# What does a tyrosine on CbtA ask of an antibody?

A tyrosine sits at the end of a helix in CbtA, the cytoskeleton-binding toxin of Escherichia coli, with a lysine just before it and a loop just after. Our binder, an antibody Fv, is modelled against this patch. Everything said here about structures and binding comes from computed predictions, with nothing measured.

Target sequence: MKTLPVLPGQAASSRPSPVEIWQILLSRLLDQHYGLTLNDTPFADERVIEQHIEAGISLCDAVNFLVEKYALVRTDQPGFSACTRSQLINSIDILRARRATGLMTRDNYRTVNNITLGKYPEAK

Starting design: VH: QVQLVQSGAEVKKPGSSVKVSCKASGYTFTDSFMSWVRQAPGQGLEYLGIILVKNGAINYNEKFKGRVTITADKSTSTAYMELSSLRSEDTAVYYCARQLIFETPYSENGFVWGQGTMVTVSS VL: DVVMTQSPLSLPVTLGQPASISCRSSQSLQYPLLPDDLYWFQQRPGQSPRRLIYKVSNRDSGVPDRFSGSGSGTDFTLKISRVEAEDVGVYYCMQSLKMPYTFGQGTKLEIK

Predicted complex (target, then binder):
């Protein structure tokens, strides 16, 4: 598969592309907080992910739009009901997902941070 | 073929409760929302709430919060809606509807309605 | 709640003539990169509602091509290019962007 890598992929690369980072984190966030898979969402289509990255949309905003648009209710909080608490995710949820998926290391911290905040391809 | 078969008509007294069932067939029950909509005689459509069958998560219309309970039984592919503290203005046809979570141009039967259940509340 | 307002509420039409139903939302249904969450339903006399159009302009399976939907943001339209006798009934728009999902008041289509 041909992608626009964050870092150059020579003959082989172990570093995930921006799209792959979104796939990993979206899959984790959807499963952890809503009991859904990536394939249950429009983000099953890699082109949709690419468009969101290119538009500079943050990962948090993309998930929260799904929550509002499809009336998703968090399942990882007491009382699975929209009437009890906000159903949105926040920056702490993003950081926890990054930690759980190995996307908070010295080698990837800055790159993943930029991608999830909608700042790709900007790196300074 | 997607089908939703609802329980029969009910006549209830004010202050009682009603529980309407909705038996689903022709699709994977856990891959969809099940929603409930009512229609008072001669009136428009009013949304009661929605359950994501896969995980049991529910969103209720605030207007009915506290009186409506929506559940789903995965083993029988049946959804239920219970409305308590009935009043005469709750007289309506109650519909279940199956909604796909996400639709593509190739999706079929993304929103299918049951036949409706008439609930009459009278003294 | 998002308020959906239909016009007209009553629509007498001569057979074979076009019909147009307007639906306006109290807030924008747009989200970047995704279609607006605007749906059209038909309820024939004595029957359950049936979805005609999803995501503004996509016809459901089995819906005749004389039905078309259009619009964006807050303003949406259902058109019937040539009304037939079986088109009699009440038509509803619905938004599913924000809970609770809300319907327009309905437009009763009748043959003159």

Binder residues carry the label HC (heavy chain) or LC (light chain), and residues without one belong to the target. Numbering runs sequentially along each chain rather than by an antibody scheme.

The target's tyrosine is Tyr70, and at the start HC Phe33 and HC Phe102 lean against it. HC Lys54 forms a salt bridge with Asp40, as LC Asp37 does with Lys69, while the CDR-L1 loop covers Gln51, His52 and Phe65. Each mutant is made from the running best, initially the starting design, and compared with it.

## 1. LC Y31S

LC Tyr31, in CDR-L1, rests against the target's Phe65. With a small serine there, does the mutant still hold onto the target as well as before?

Result: No, it is predicted to hold on less well. The mutant has no reliable pose, so we cannot read its contacts. Serine is plausibly too short to replace the ring against Phe65, and tyrosine stays.

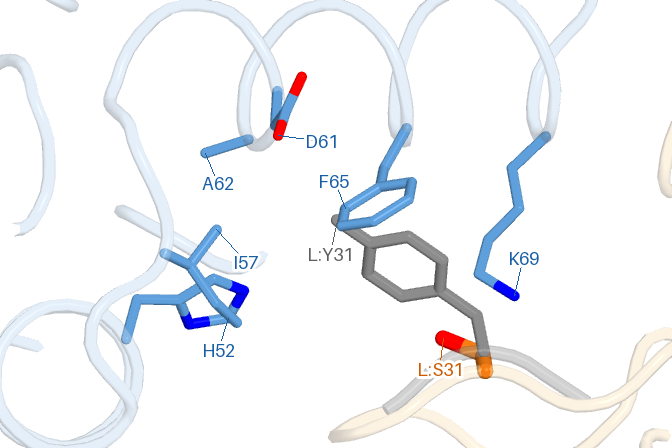
LC Y31S near His52, Phe65 and Lys69, with the old side chain gray, the new one orange and target residues blue. Each close-up shows one of several predicted models, with close polar atoms joined by dashes; the description keeps to bonds found in a majority of the models.

## 2. HC F102H and LC S96Q/L97Q

HC Phe102, in CDR-H3, lies against Asp40, Thr41, Pro42 and Tyr70. In CDR-L3, LC Ser96 grazes Lys69, and LC Leu97 grazes Phe65 and Lys69. Which way do a histidine and two glutamines shift affinity?

Result: Neither way; predicted affinity is about unchanged. HC His102 keeps Thr41 and Pro42, LC Gln96 and LC Tyr101 gain backbone hydrogen bonds with Lys69, and LC Gln97 remains marginal. Gains may offset lost packing, but we cannot separate the three changes. None is kept.

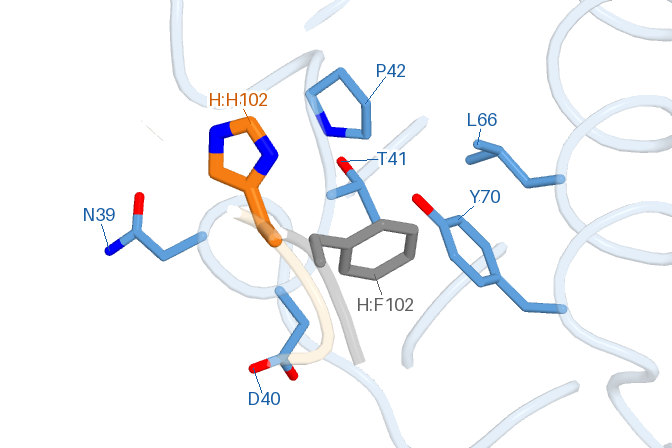
HC F102H with target Asp40, Thr41, Pro42 and Tyr70.

## 3. LC L97N

LC Leu97, only lightly in touch with Phe65 and Lys69, becomes a polar asparagine. How does this mutant bind compared with the running best?

Result: It is predicted to bind much as the running best does. LC Asn97 only brushes Lys69, and the pose shifts: the HC picks up Gly35, Asp45 and Leu72, while LC Leu34 leaves Phe65. These trades may cancel out, and leucine remains.

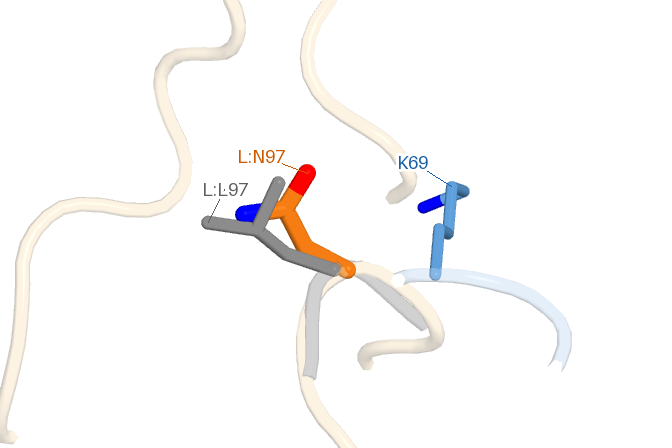
LC L97N beside target Lys69, with the old binder laid onto the new pose.

## 4. HC A57V

HC Ala57, in CDR-H2, touches Val73 in the target's loop. Valine adds two methyl groups. Is this mutant a poorer binder than the running best?

Result: Yes, it is predicted to be poorer. No trustworthy pose emerges, so contacts cannot tell us why. Perhaps a branched, nonpolar side chain fits badly against this loop. The change is dropped.

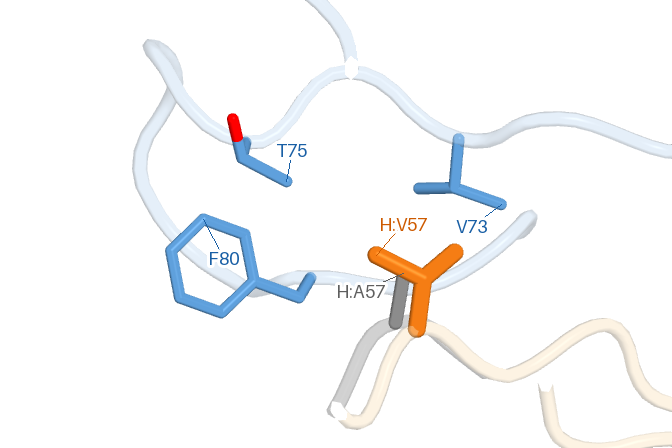
HC A57V with target Val73, Thr75 and Phe80.

## 5. LC P35Q

LC Pro35, in CDR-L1, has no lasting contact with the target. With a more flexible glutamine there, does the mutant outperform the running best?

Result: No, they are predicted to perform alike. Glutamine does not engage the target either, which probably explains the tie. Elsewhere HC Phe33 reaches Leu72 and LC Tyr101 bonds to the Lys69 backbone, without evident benefit. Proline stays.

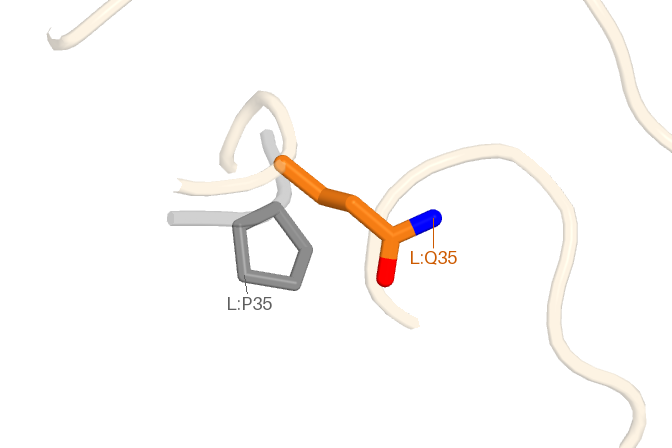
LC P35Q, with no target residue close enough to be drawn.

## 6. HC F102Y

HC Phe102 contacts Asp40, Thr41, Pro42 and Tyr70. Tyrosine keeps its ring and adds a hydroxyl. Would that help or hurt the interaction?

Result: It is predicted to help, and this mutant becomes the running best. HC Tyr102 sits against Thr41 and Pro42 with no new hydrogen bond, so the contacts do not explain the gain. A full-sized ring with a polar tip may suit this partly acidic stretch.

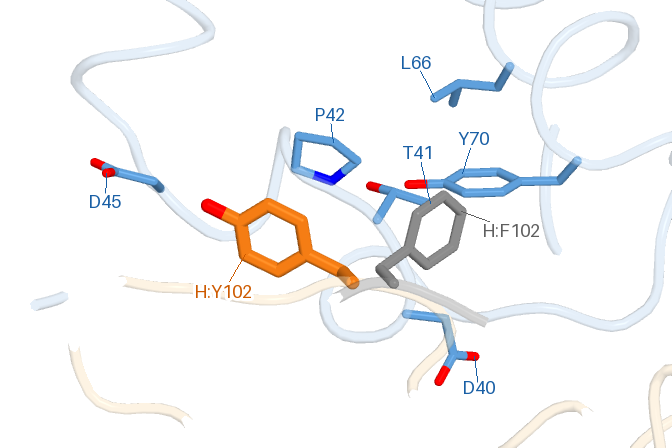
HC F102Y among target Asp40, Thr41, Pro42, Asp45 and Tyr70.

## 7. HC A57N

Return to HC Ala57, beside Val73, and make it asparagine. Does the mutant still hold onto the target as well as before?

Result: Yes, and in the prediction slightly better, so the change is carried forward. HC Asn57 touches Leu72 as well as Val73, while HC Lys54 settles against Asp40 and LC Leu34 against Pro42. A compact amide may suit a loop, where backbone polar groups are often exposed.

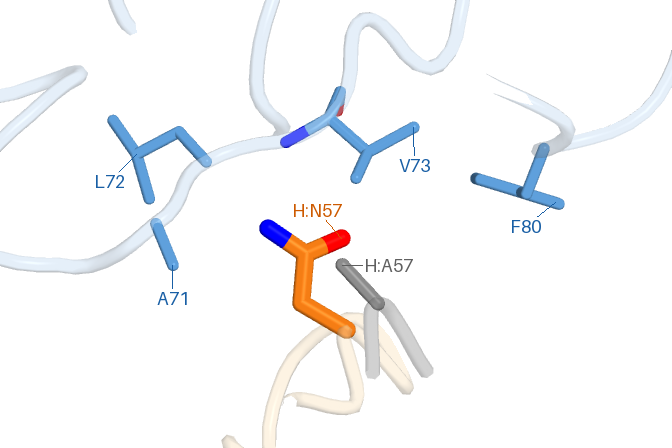
HC A57N with target Ala71, Leu72 and Val73.

## 8. LC Y31M

In the running best, LC Tyr31 lies against His52 and Phe65 and hydrogen-bonds to His52. In which direction does methionine move affinity?

Result: Downward; affinity is expected to drop. LC Met31 keeps Phe65 but loses His52, and elsewhere LC Ser96 loses its backbone bond to Lys69. A flexible, greasy chain apparently does only part of tyrosine's job, so the change is dropped.

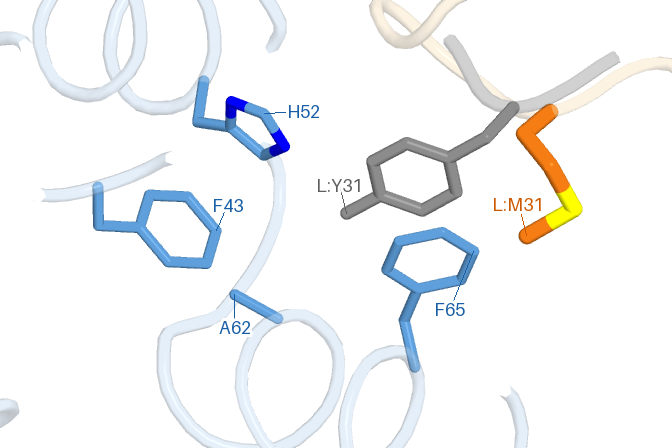
LC Y31M with target Phe43, His52 and Phe65.

## 9. LC M99W

LC Met99, in CDR-L3, lies across Tyr70 and Ala71. With a bulky tryptophan in its place, how does binding compare with the running best?

Result: Computed binding is about the same. LC Trp99 keeps Ala71 but gives up Tyr70, and among other adjustments HC Asn59 bonds to the Ala71 backbone. The extra bulk seems to buy nothing overall, and tryptophan is not adopted.

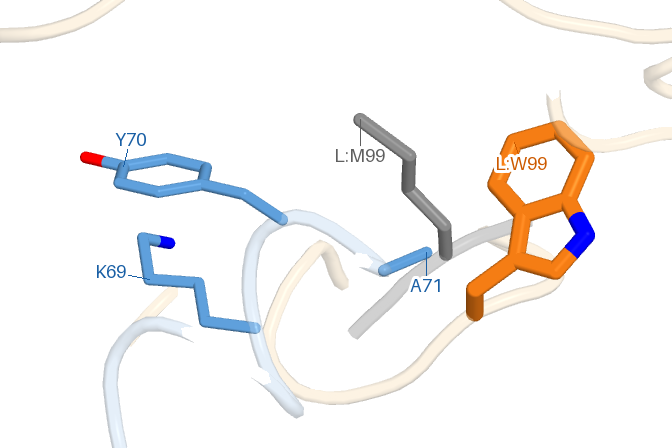
LC M99W with target Lys69, Tyr70 and Ala71.

## 10. HC L52I and LC P32V/L33G

HC Leu52, in CDR-H2, touches Leu36. In CDR-L1, LC Pro32 skims His52 and Ile57, and LC Leu33 rests on Gln51 and His52. With isoleucine, valine and glycine respectively, is the mutant a poorer binder?

Result: No, it is predicted to be a better one, and all three changes are kept. LC Val32 now presses against Gln51, His52 and Ile57. LC Gly33 only skims Val48 and Gln51, as HC Ile52 does Tyr70 and Leu72. Removing proline and adding glycine may let the loop seat the valine, but no single change can claim the credit.

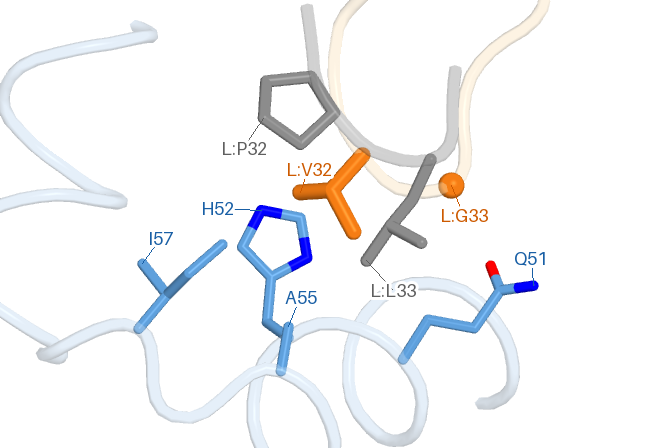
LC P32V/L33G with target Gln51, His52, Ala55 and Ile57.

## 11. LC S96A

LC Ser96 makes a backbone hydrogen bond to Lys69. Alanine removes its side-chain hydroxyl. Does this mutant outperform the running best?

Result: No, their modelled performance is alike. LC Ala96 makes the same bond, which apparently needs no hydroxyl. HC Asn57 gains a bond to the Ala71 backbone, while LC Val32 slips off Gln51 and Ile57. Serine stays.

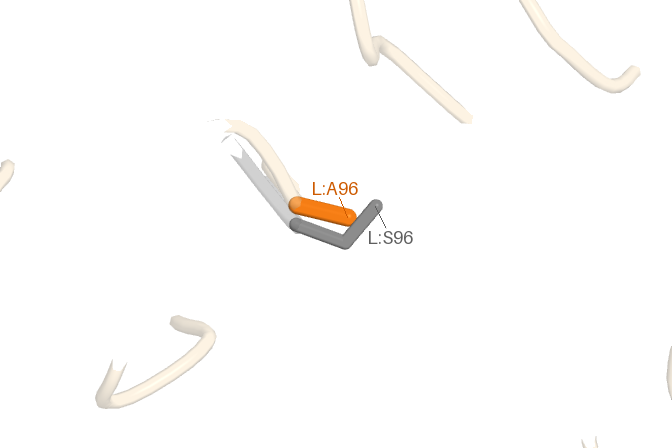
LC S96A, with no target residue near enough to appear.

## 12. HC K54Y

HC Lys54, in CDR-H2, lies along Asp40 and forms a salt bridge with it. Would tyrosine help or hurt?

Result: It is predicted to hurt. HC Tyr54 touches Gly35 instead, and the salt bridge is gone. Elsewhere LC Lys55 comes close to the like-charged Lys69. A neutral ring probably cannot replace a positive charge opposite the aspartate, so lysine stays.

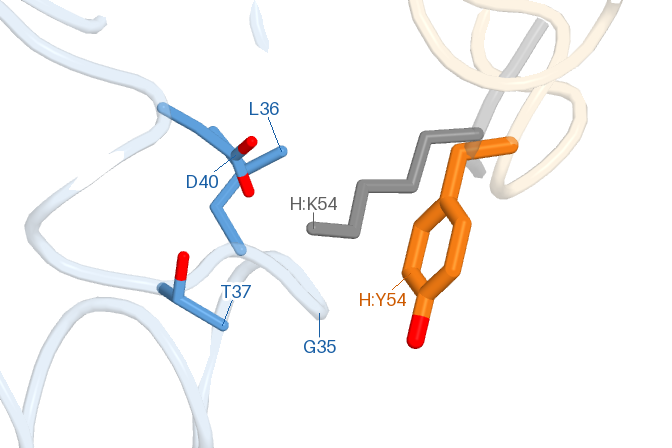
HC K54Y with target Gly35, Leu36, Thr37 and Asp40.

## 13. HC N57F

HC Asn57 currently rests against Val73. Which way does affinity go when it becomes a large, nonpolar phenylalanine?

Result: Downward, and the predicted drop is large. HC Phe57 touches Val73 and Thr75, and HC Tyr102 bonds to the Asp45 backbone, while LC Val32 leaves Gln51. These contacts hardly explain so great a loss. Taken with valine, it suggests that this spot dislikes added hydrophobic bulk. Asparagine stays.

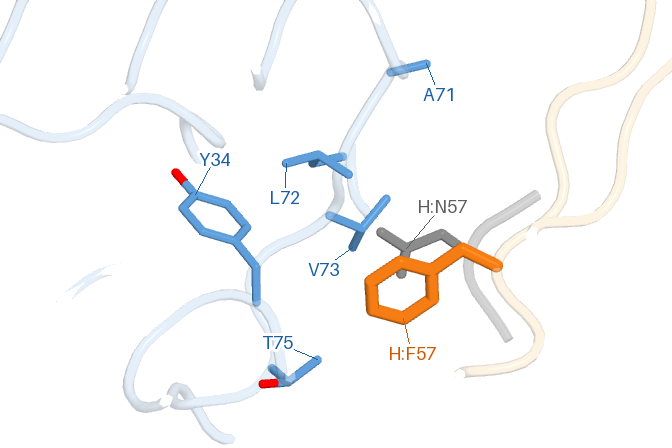
HC N57F with target Tyr34, Leu72, Val73 and Thr75.

## 14. LC M99A

LC Met99 still spans Tyr70 and Ala71. Cut it back to alanine: how does the mutant bind compared with the running best?

Result: It is predicted to bind more tightly and becomes the running best. LC Ala99 keeps Ala71, and its backbone now hydrogen-bonds to the backbone of Glu68, although LC Val32 loses Ile57. A small side chain probably lets the two main chains approach each other.

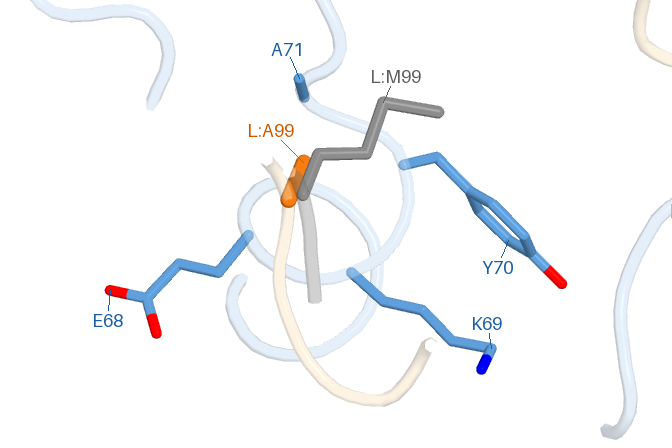
LC M99A with target Glu68, Lys69, Tyr70 and Ala71.

## 15. LC G33L/A99M/Y101R

LC Gly33 grazes Val48 and Gln51, LC Ala99 bonds to Glu68 and touches Ala71, and LC Tyr101, also in CDR-L3, bonds to the Lys69 backbone. Restore the original leucine and methionine, and replace the tyrosine with arginine. Is this a poorer binder?

Result: Yes, it is computed to be poorer, and none of the changes is kept. LC Leu33 reaches Gln51, LC Met99 trades the Glu68 bond for contact with Tyr70, and LC Arg101 finds no stable partner. LC Leu34 also leaves Pro42 and Phe65. The lost hydrogen bonds are a plausible cause, but we cannot apportion the blame.

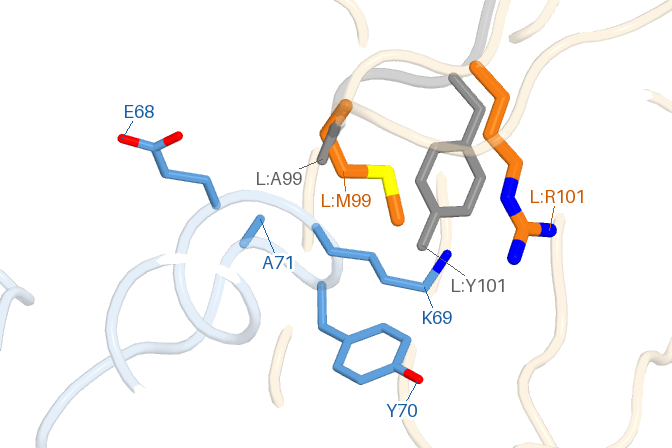
LC A99M/Y101R with target Glu68, Lys69, Tyr70 and Ala71.

## 16. HC F33M

HC Phe33, in CDR-H1, sets its ring against Tyr70. With methionine there, does the mutant outperform the running best?

Result: Yes, it is predicted to do so, and the change is carried forward. HC Met33 still meets Tyr70, and LC Val32 regains Ile57. The partner at the changed position is the same, so the contacts say little. A flexible thioether may fit the tyrosine better than a rigid ring does.

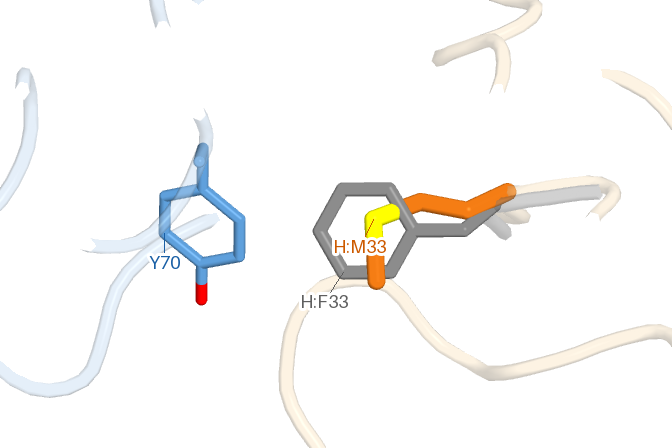
HC F33M beside target Tyr70.

## 17. HC M34I/V53L and LC S96A

HC Met34 in CDR-H1 and HC Val53 in CDR-H2 have no regular contact with the target, while LC Ser96 has its backbone bond to Lys69. Would isoleucine, leucine and alanine, respectively, help or hurt?

Result: Neither, really, according to the prediction. Both HC positions remain out of contact and LC Ala96 keeps the bond, though HC Ile52 loses its hold on Tyr70. These mild changes seem to leave the working surface largely intact, and the running best stands.

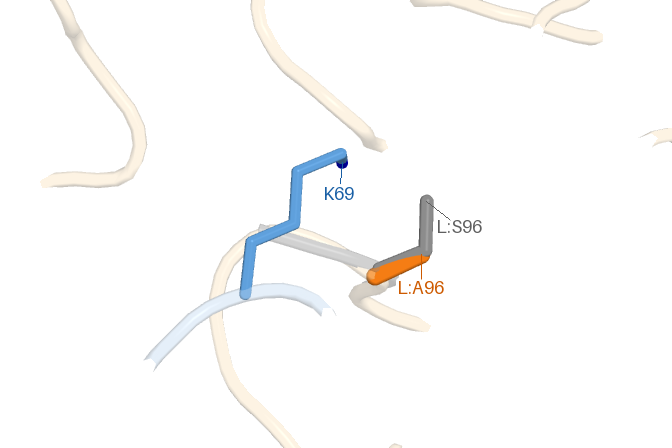
LC S96A beside target Lys69.

## 18. LC A99L

LC Ala99 now bonds backbone to backbone with Glu68 and Lys69, and touches Ala71. With leucine there, does the mutant hold on as well as before?

Result: No, it is expected to hold on less well. LC Leu99 contacts Tyr70 and Ala71, as methionine did, but its backbone bonds vanish, along with the bond from LC Tyr101 to Lys69. Bulk probably keeps the main chains apart, and alanine stays.

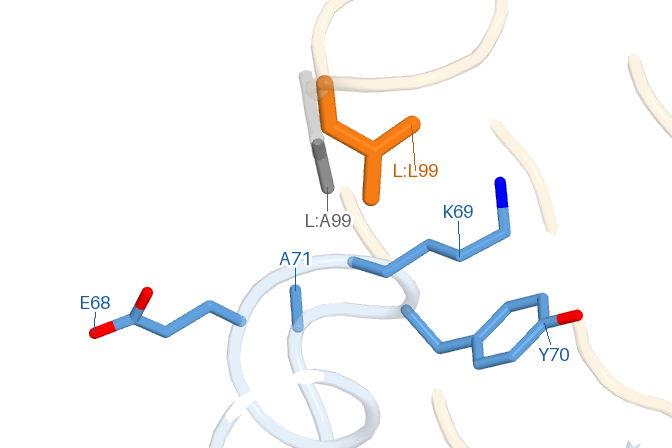
LC A99L with target Glu68, Lys69, Tyr70 and Ala71.

## 19. LC Y31V

LC Tyr31 still lies against His52 and Phe65, with its hydrogen bond to His52. In which direction does a short, branched valine shift affinity?

Result: Downward; predicted affinity falls. LC Val31 keeps Phe65 but loses His52, and HC Ile52 and HC Ile101 come away from Tyr70. Together with serine and methionine, this suggests that the position needs tyrosine's combination of reach, ring and hydroxyl. The change is dropped.

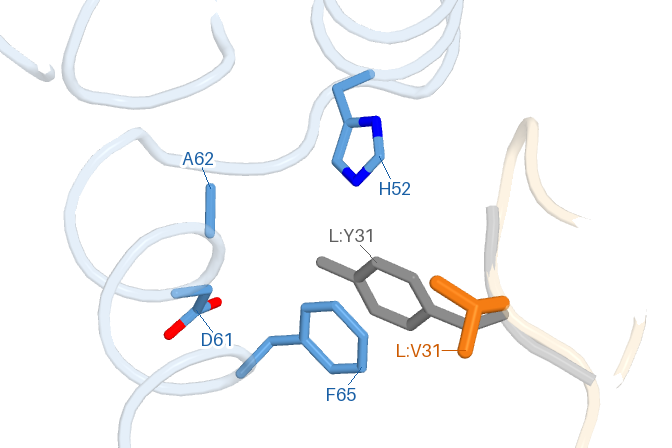
LC Y31V with target His52, Asp61, Ala62 and Phe65.

## What does this target want?

The overall best is mutant 16, which carries HC F33M/L52I/A57N/F102Y and LC P32V/L33G/M99A. It is predicted to bind far better than the starting design, and its interface is modelled with confidence.

Final design: VH: QVQLVQSGAEVKKPGSSVKVSCKASGYTFTDSMMSWVRQAPGQGLEYLGIIIVKNGNINYNEKFKGRVTITADKSTSTAYMELSSLRSEDTAVYYCARQLIYETPYSENGFVWGQGTMVTVSS VL: DVVMTQSPLSLPVTLGQPASISCRSSQSLQYVGLPDDLYWFQQRPGQSPRRLIYKVSNRDSGVPDRFSGSGSGTDFTLKISRVEAEDVGVYYCMQSLKAPYTFGQGTKLEIK

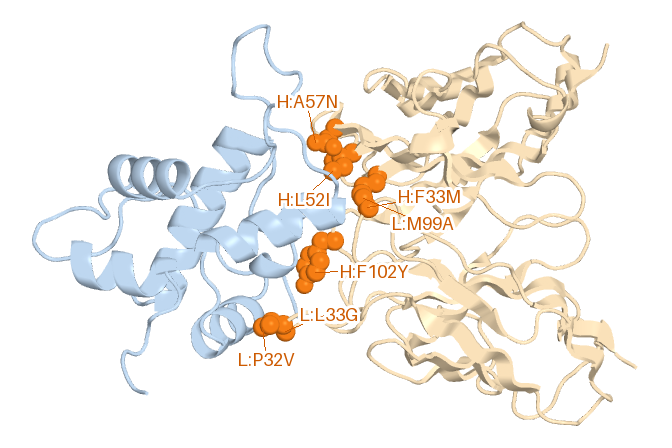
The whole final complex, with the target pale blue, the binder pale orange and side chains that differ from the start as orange spheres.

Around Tyr70, the predictions favor aliphatic packing from HC Met33, HC Ile52 and HC Ile101. Along Glu68 and Lys69 they favor hydrogen bonds to the backbone, made by a small LC Ala99 and by LC Tyr101, with LC Asp37 answering the lysine's charge. At the adjoining loop they slightly prefer the compact, polar HC Asn57, which in the final model bonds to the backbone of Ala71 and Val73.

Opposite Asp40 they favor the positive charge of HC Lys54, with HC Tyr102 lying over Asp40, Thr41 and Pro42. At His52 and Phe65 they favor LC Tyr31 over every replacement tried. Nearby, LC Val32 and LC Leu34 supply nonpolar packing, though LC Val32, LC Gly33 and HC Ile52 are supported only as a group.

The predictions argue against removing the tyrosine at LC 31, trading away the charge at HC 54, adding hydrophobic bulk at HC 57, or putting a large side chain at LC 99, where room for the backbone appears to be worth more than extra packing.